Mutating a minibinder against a SnoaL-like protein

The target is a SnoaL-like domain-containing protein from Dietzia, possibly just one domain of it.

Target sequence: MKFEMPGNCGNSPRMQTVAEFARAWGEADSEFFGEWFSGEPEWAVLPGEASTSDVMNNLRGDIEELQILDVVTHGKFGSVDGTARTKSGDRLHFAHFLVFTSAAKSGKIASIRSYLVGA

Starting binder sequence: DDEEEEALRFFLQQLRRILKRLLKKAGGSKKFRKALKRLVRSFLEEMDIPDDDIDAYLDDVFAA

Every structure and outcome here comes from computer prediction, and none was measured in a laboratory.

1. Q: R17, on the binder's first helix, forms a salt bridge with target D70. What does R17F do? A: Predicted binding is about the same, and the starting design remains the running best. The uncharged ring only grazes D70, which suggests that this salt bridge is dispensable.

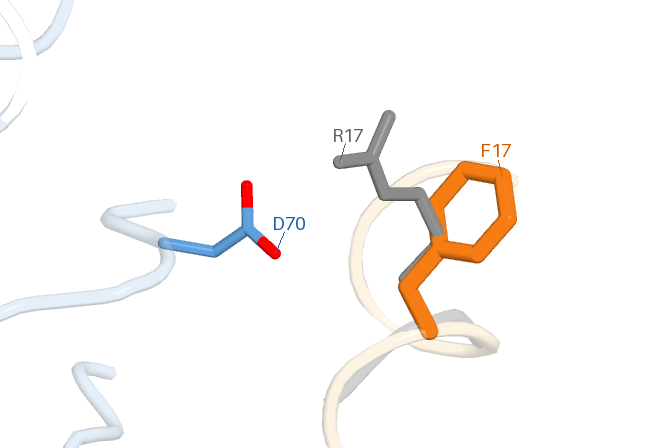
R17F beside target D70, with the old side chain in gray, the new one in orange and target residues in blue. Dashes in these pictures mark polar contacts in a single prediction; the text follows the consensus of the predictions, so the two can differ.

2. Q: Binder L19 in the first helix rests against target F97, while L39 in the second meets target F97, R113 and Y115. How does L19S+L39M fare? A: It is predicted to bind more weakly and is set aside. M39 keeps the leucine's partners, but the small, polar S19 loses F97. Lost hydrophobic cover on that ring is the likelier cause, though neither mutation is tested alone.

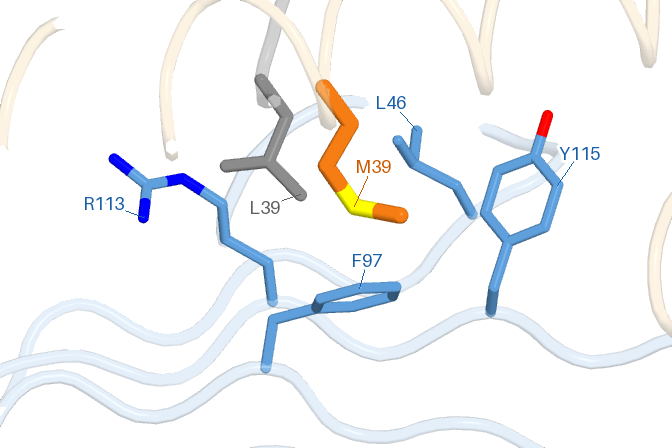
L39M with target L46, F97, R113 and Y115.

3. Q: Binder L8, early in the first helix, leans on target H74. What follows from L8T? A: The calculation has no real preference, so L8 stays. The threonine hydrogen-bonds to H74, and binder M47 also reaches that histidine. A polar contact seems to serve about as well as a nonpolar one here.

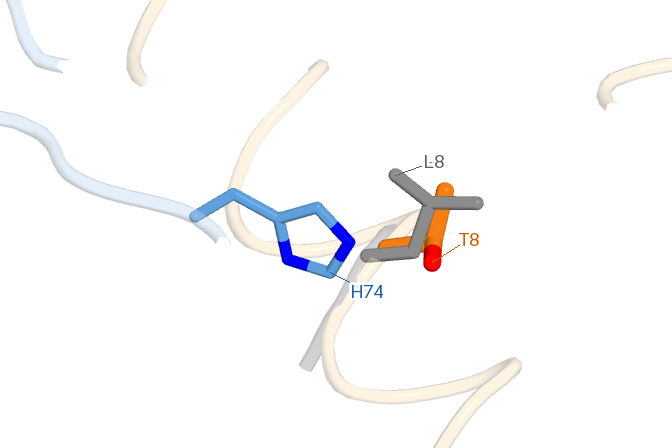
L8T beside target H74.

4. Q: In the binder's first helix, I18 lies across target D70, V72, S79, V80 and D81. R21 touches target L69 and H93 and forms salt bridges with D70 and D81. What about I18N+R21L? A: The pair is strongly disfavored by the calculation and is dropped. The binder can no longer be placed reliably, so there are no new contacts to read. Making a well-packed residue polar could be responsible, as could removing the charge that faces the aspartates.

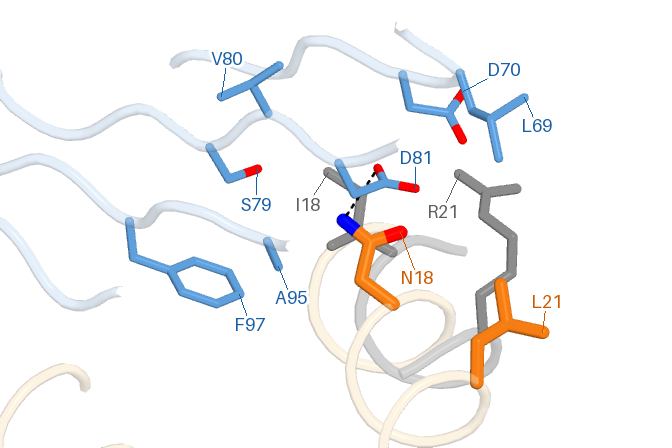
I18N+R21L with target L69, D70, S79, V80, D81, A95 and F97.

5. Q: Binder A7 just brushes target H74, and L39 lies against target F97, R113 and Y115. What comes of A7N+L39I? A: Predicted binding hardly moves, and neither mutation is kept. N7 is as marginal as the alanine, while I39 retains only R113. The leucine's contacts with the aromatic rings may contribute little.

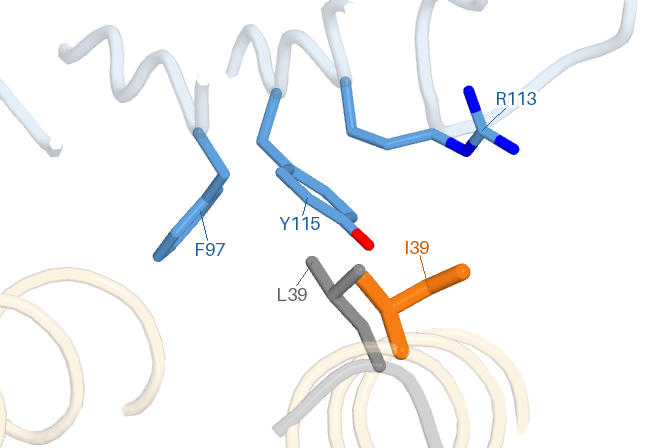
L39I with target F97, R113 and Y115.

6. Q: Binder L22, late in the first helix, touches target A95, F97 and Y115, sharing both rings with L39. How does shortening the two with L22V+L39V turn out? A: The calculation rates it level with the running best, which stands. V22 holds only Y115, V39 meets target L46 and R113, and binder F32 loses target V117. Neither leucine appears to need its full length in this design.

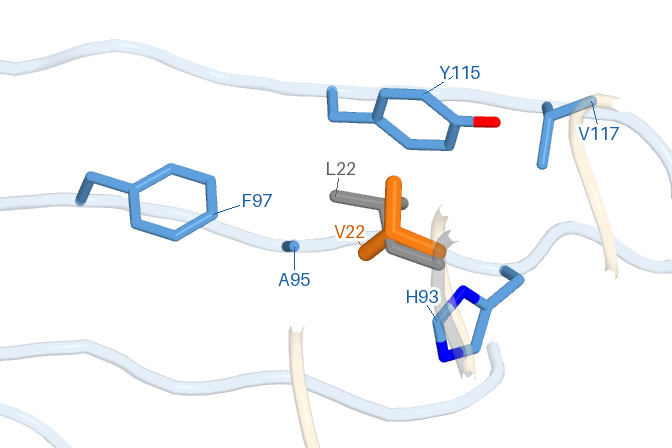
L22V with target H93, A95, F97, Y115 and V117.

7. Q: F11, on the binder's first helix, covers target V72, T73 and H74. What is the effect of F11Y? A: It leaves predicted binding essentially unchanged and is not adopted. Tyrosine covers the same residues, so the ring probably does the work, and the added hydroxyl finds no evident partner.

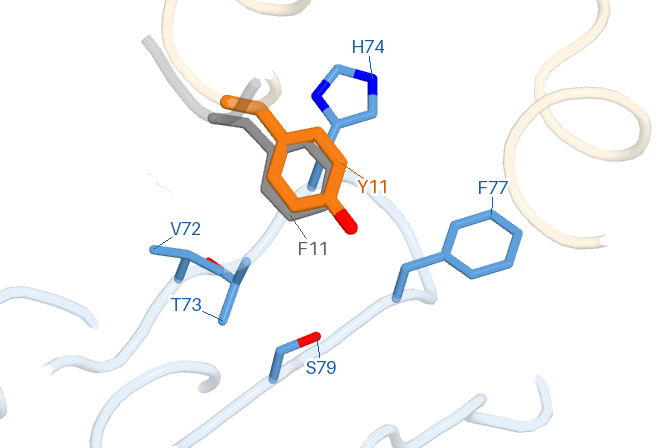
F11Y with target V72, T73, H74, F77 and S79.

8. Q: What happens when L22A trims the binder leucine that meets target A95, F97 and Y115 to a methyl group? A: The design is neither favored nor disfavored by the calculation, and L22 stays. A22 touches only Y115, and binder I18, F32 and L39 lose target V80, P47 and Y115, respectively. As with valine, the position seems tolerant of a smaller side chain.

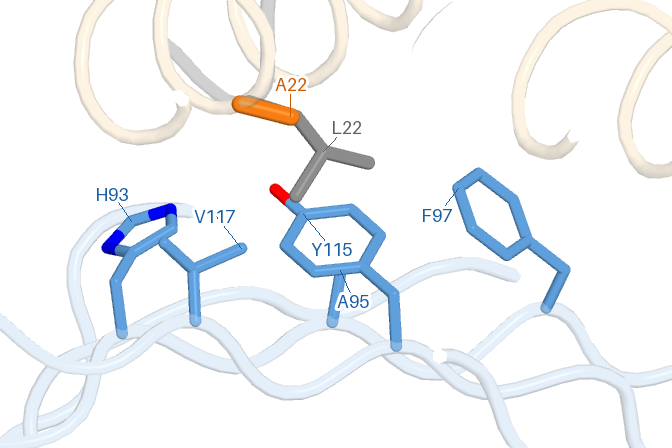
L22A with target H93, A95, F97, Y115 and V117.

9. Q: V40, on the binder's second helix, has no consistent contact with the target. What does V40M bring? A: It is predicted to strengthen binding and becomes the running best. M40 reaches target F97, while binder S42 gains a hydrogen bond to target R113 and binder F43 settles against the same arginine. Binder I18 and F32 give up packing with target V72 and Y115. The longer, flexible side chain plausibly spans a gap that valine cannot and helps seat the helix.

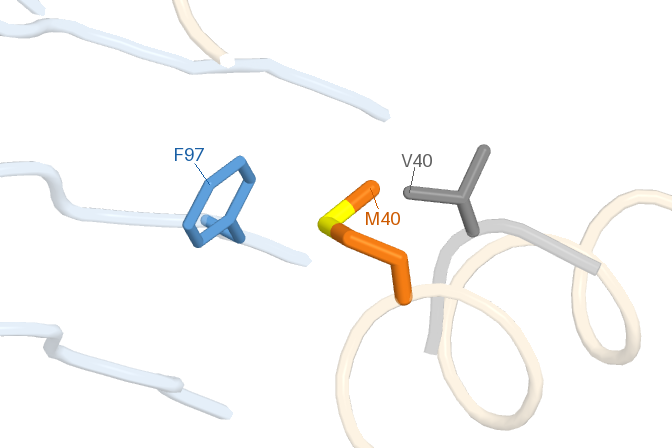
V40M beside target F97.

10. Q: With M40 in place, binder L39 contacts target L46, F97, R113 and Y115. Where does L39N leave things? A: Predicted binding is much as before, so the running best keeps its leucine. N39 loses F97 and only skims the others, while binder F32 trades a backbone hydrogen bond to Y115 for packing against it. Even a polar residue is tolerated, again suggesting that position 39 carries little of the load.

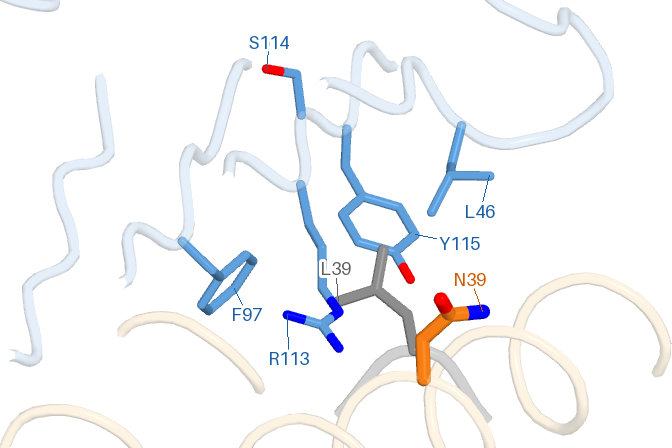
L39N with target L46, F97, R113, S114 and Y115.

11. Q: On the binder's second helix, K31 makes no lasting target contact, and E46 touches target F77 and forms a salt bridge with R113. What results from K31Y+E46D? A: This design is predicted to bind more tightly, and both mutations join M40 in the running best. Y31 lies against target P47 and hydrogen-bonds to the backbone of G48. The shorter D46 keeps the salt bridge but leaves F77. Tyrosine's new hold on the loop is an attractive explanation, since aromatic rings pack well against proline, but the two contributions cannot be separated.

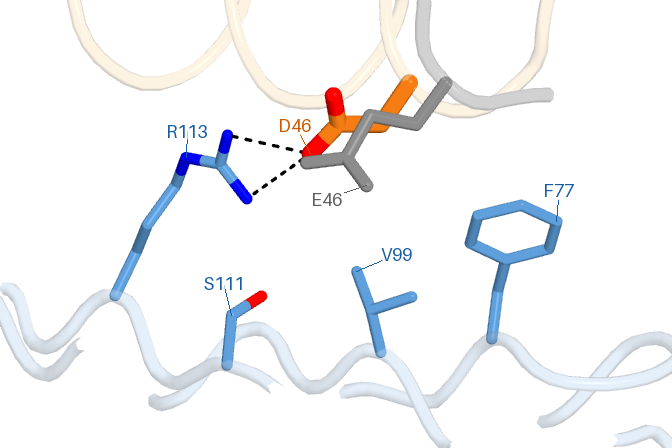
E46D with target F77, V99, S111 and R113.

12. Q: In the binder's first helix, I18 now meets target D70, S79 and D81, and L22 meets target H93, A95 and Y115. How is I18N+L22I received? A: It is predicted to weaken binding greatly and is discarded. No dependable bound arrangement emerges. Position 22 has tolerated valine and alanine, and I18N also figured in trial 4, so suspicion falls on the loss of nonpolar packing at 18, although that mutation is never tried by itself.

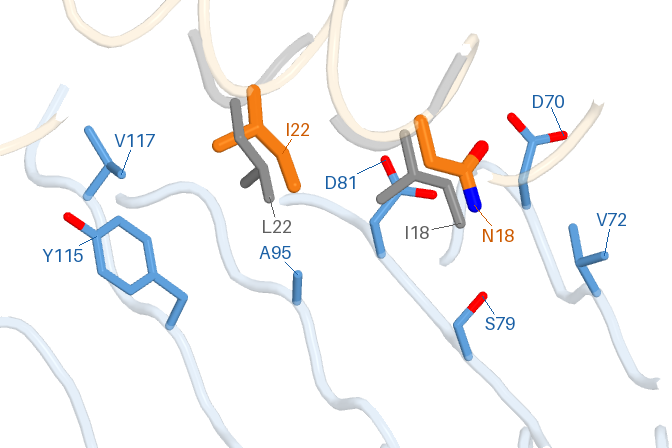
I18N+L22I with target D70, V72, S79, D81, A95, Y115 and V117.

13. Q: Binder L36, in the second helix, sits against target Y115, and L39 against target L46, F97, R113 and Y115. What about L36I+L39V? A: The pair is predicted to bind far more weakly, and both leucines stay. I36 still touches Y115, V39 keeps only R113, and contacts shift along both helices. Valine at 39 was tolerated in an earlier design, so the trouble may lie with I36, or with putting two beta-branched residues close together in a helix, where they fit less comfortably than leucine.

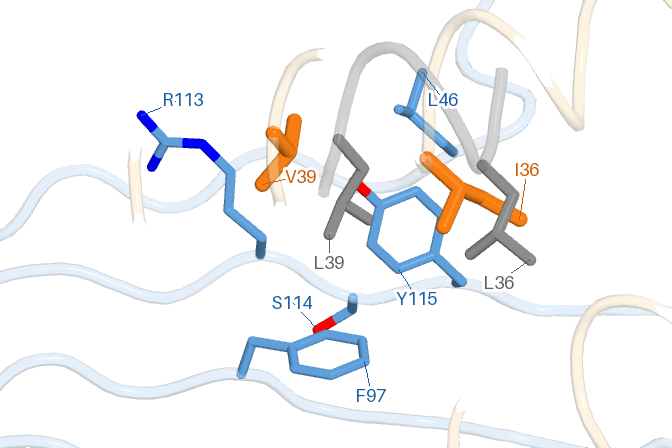
L36I+L39V with target L46, F97, R113, S114 and Y115.

14. Q: Binder S42, in the second helix, hydrogen-bonds to target R113. What does S42A do? A: The calculation disfavors it, and the serine is retained. Alanine has no hydroxyl and loses touch with the target. Elsewhere, binder I18 and L22 gain target F97 as L15 loses it, and Y31 leaves target P47. The hydrogen bond probably helps hold the binder in position.

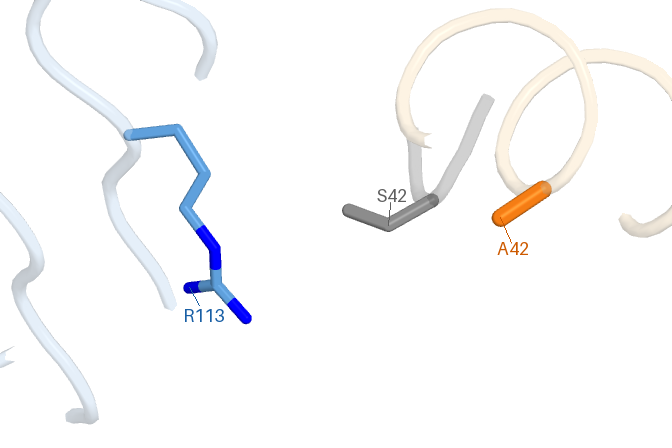
S42A beside target R113.

15. Q: Binder A26, at the end of the first helix, lightly touches target Y115 and V117, while R38 in the second has no stable target partner. What comes of A26I+R38A? A: Predicted binding holds about steady, and the pair is not taken up. I26 packs against Y115, but binder F32 loses V117, so gain and loss may cancel. A38 stays clear of the target.

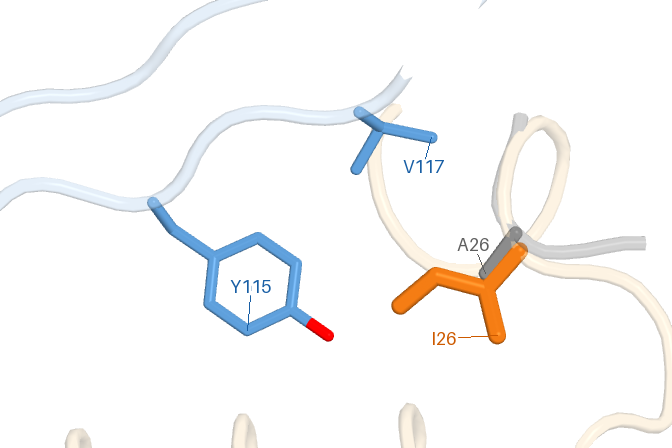
A26I with target Y115 and V117.

16. Q: And what of A26I alone, replacing the binder alanine at the fringe of target Y115 and V117? A: The calculation again finds little difference, and the running best is unchanged. I26 meets Y115 and binder F32 loses V117 as before, and Y31 also slips off target P47. Extra bulk here seems merely to exchange contacts, and comparison with trial 15 implies that R38A matters little.

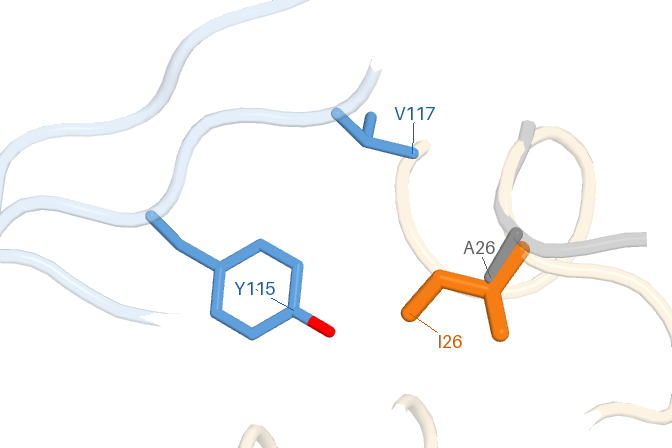
A26I, as a single mutation, with target Y115 and V117.

17. Q: In the binder's second helix, F32 touches target P47 and V117 and makes a backbone hydrogen bond with Y115. F43 nestles among target F77, F97, V99 and R113. What follows from F32W+F43L? A: A much weaker complex is predicted, and both phenylalanines remain. W32 spreads over target L46, P47, Y115, L116 and V117 without that hydrogen bond, while L43 keeps only F77. Leucine may underfill the hydrophobic patch, or the larger tryptophan may push the helix out of place.

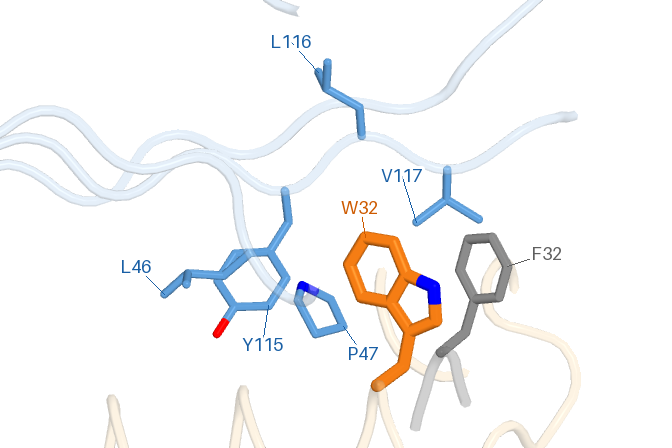
F32W with target L46, P47, Y115, L116 and V117.

18. Q: Binder A35, in the second helix, sits against target P47. How does A35K fare? A: It is predicted to weaken binding sharply and is not carried forward. K35 only grazes target L46, binder Y31 loses both P47 and its hydrogen bond to G48, and binder L39 leaves target F97. The long, charged side chain probably does not fit where the helix approaches the loop.

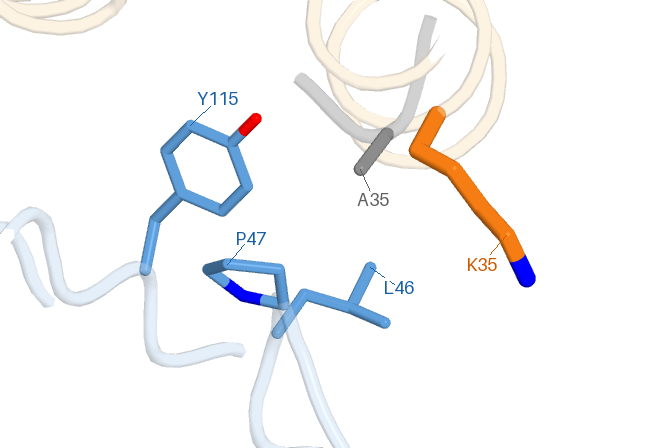
A35K with target L46, P47 and Y115.

The best design overall is that of trial 11, carrying K31Y+V40M+E46D. It is predicted to bind far more tightly than the starting design, and its interface is modelled with confidence.

Final binder sequence: DDEEEEALRFFLQQLRRILKRLLKKAGGSKYFRKALKRLMRSFLEDMDIPDDDIDAYLDDVFAA

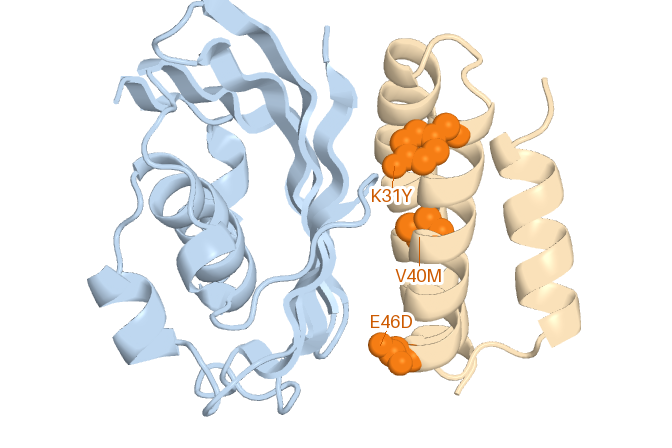
The final complex, with the target in pale blue, the binder in pale orange and the side chains that differ from the start as orange spheres.

What does this target want from a binder? The predictions favor hydrophobic cover over its strands, centered on target F97, which binder L15, L19, L39, M40 and F43 surround. The clearest single gain comes from methionine's reach at 40. They also favor a hydroxyl at binder 42 for target R113, which the acidic residue at 46 engages too, and a small residue at 35 against target P47. Tyrosine at 31 adds a hold on that loop, though its benefit is seen only together with E46D.

Evidence from paired mutations supports keeping nonpolar binder I18 and L19, positively charged R21 opposite target D70 and D81, leucine at 36 against target Y115, and phenylalanine at 32 and 43. Binder positions 8, 17, 22, 26 and 39 tolerate at least some substitution, and 11 accepts either phenylalanine or tyrosine. The calculations argue against lysine at 35 and against removing the hydroxyl at 42, and, less certainly, against polar residues at 18 or 19, paired beta-branched residues at 36 and 39, and a larger ring at 32 combined with a smaller side chain at 43.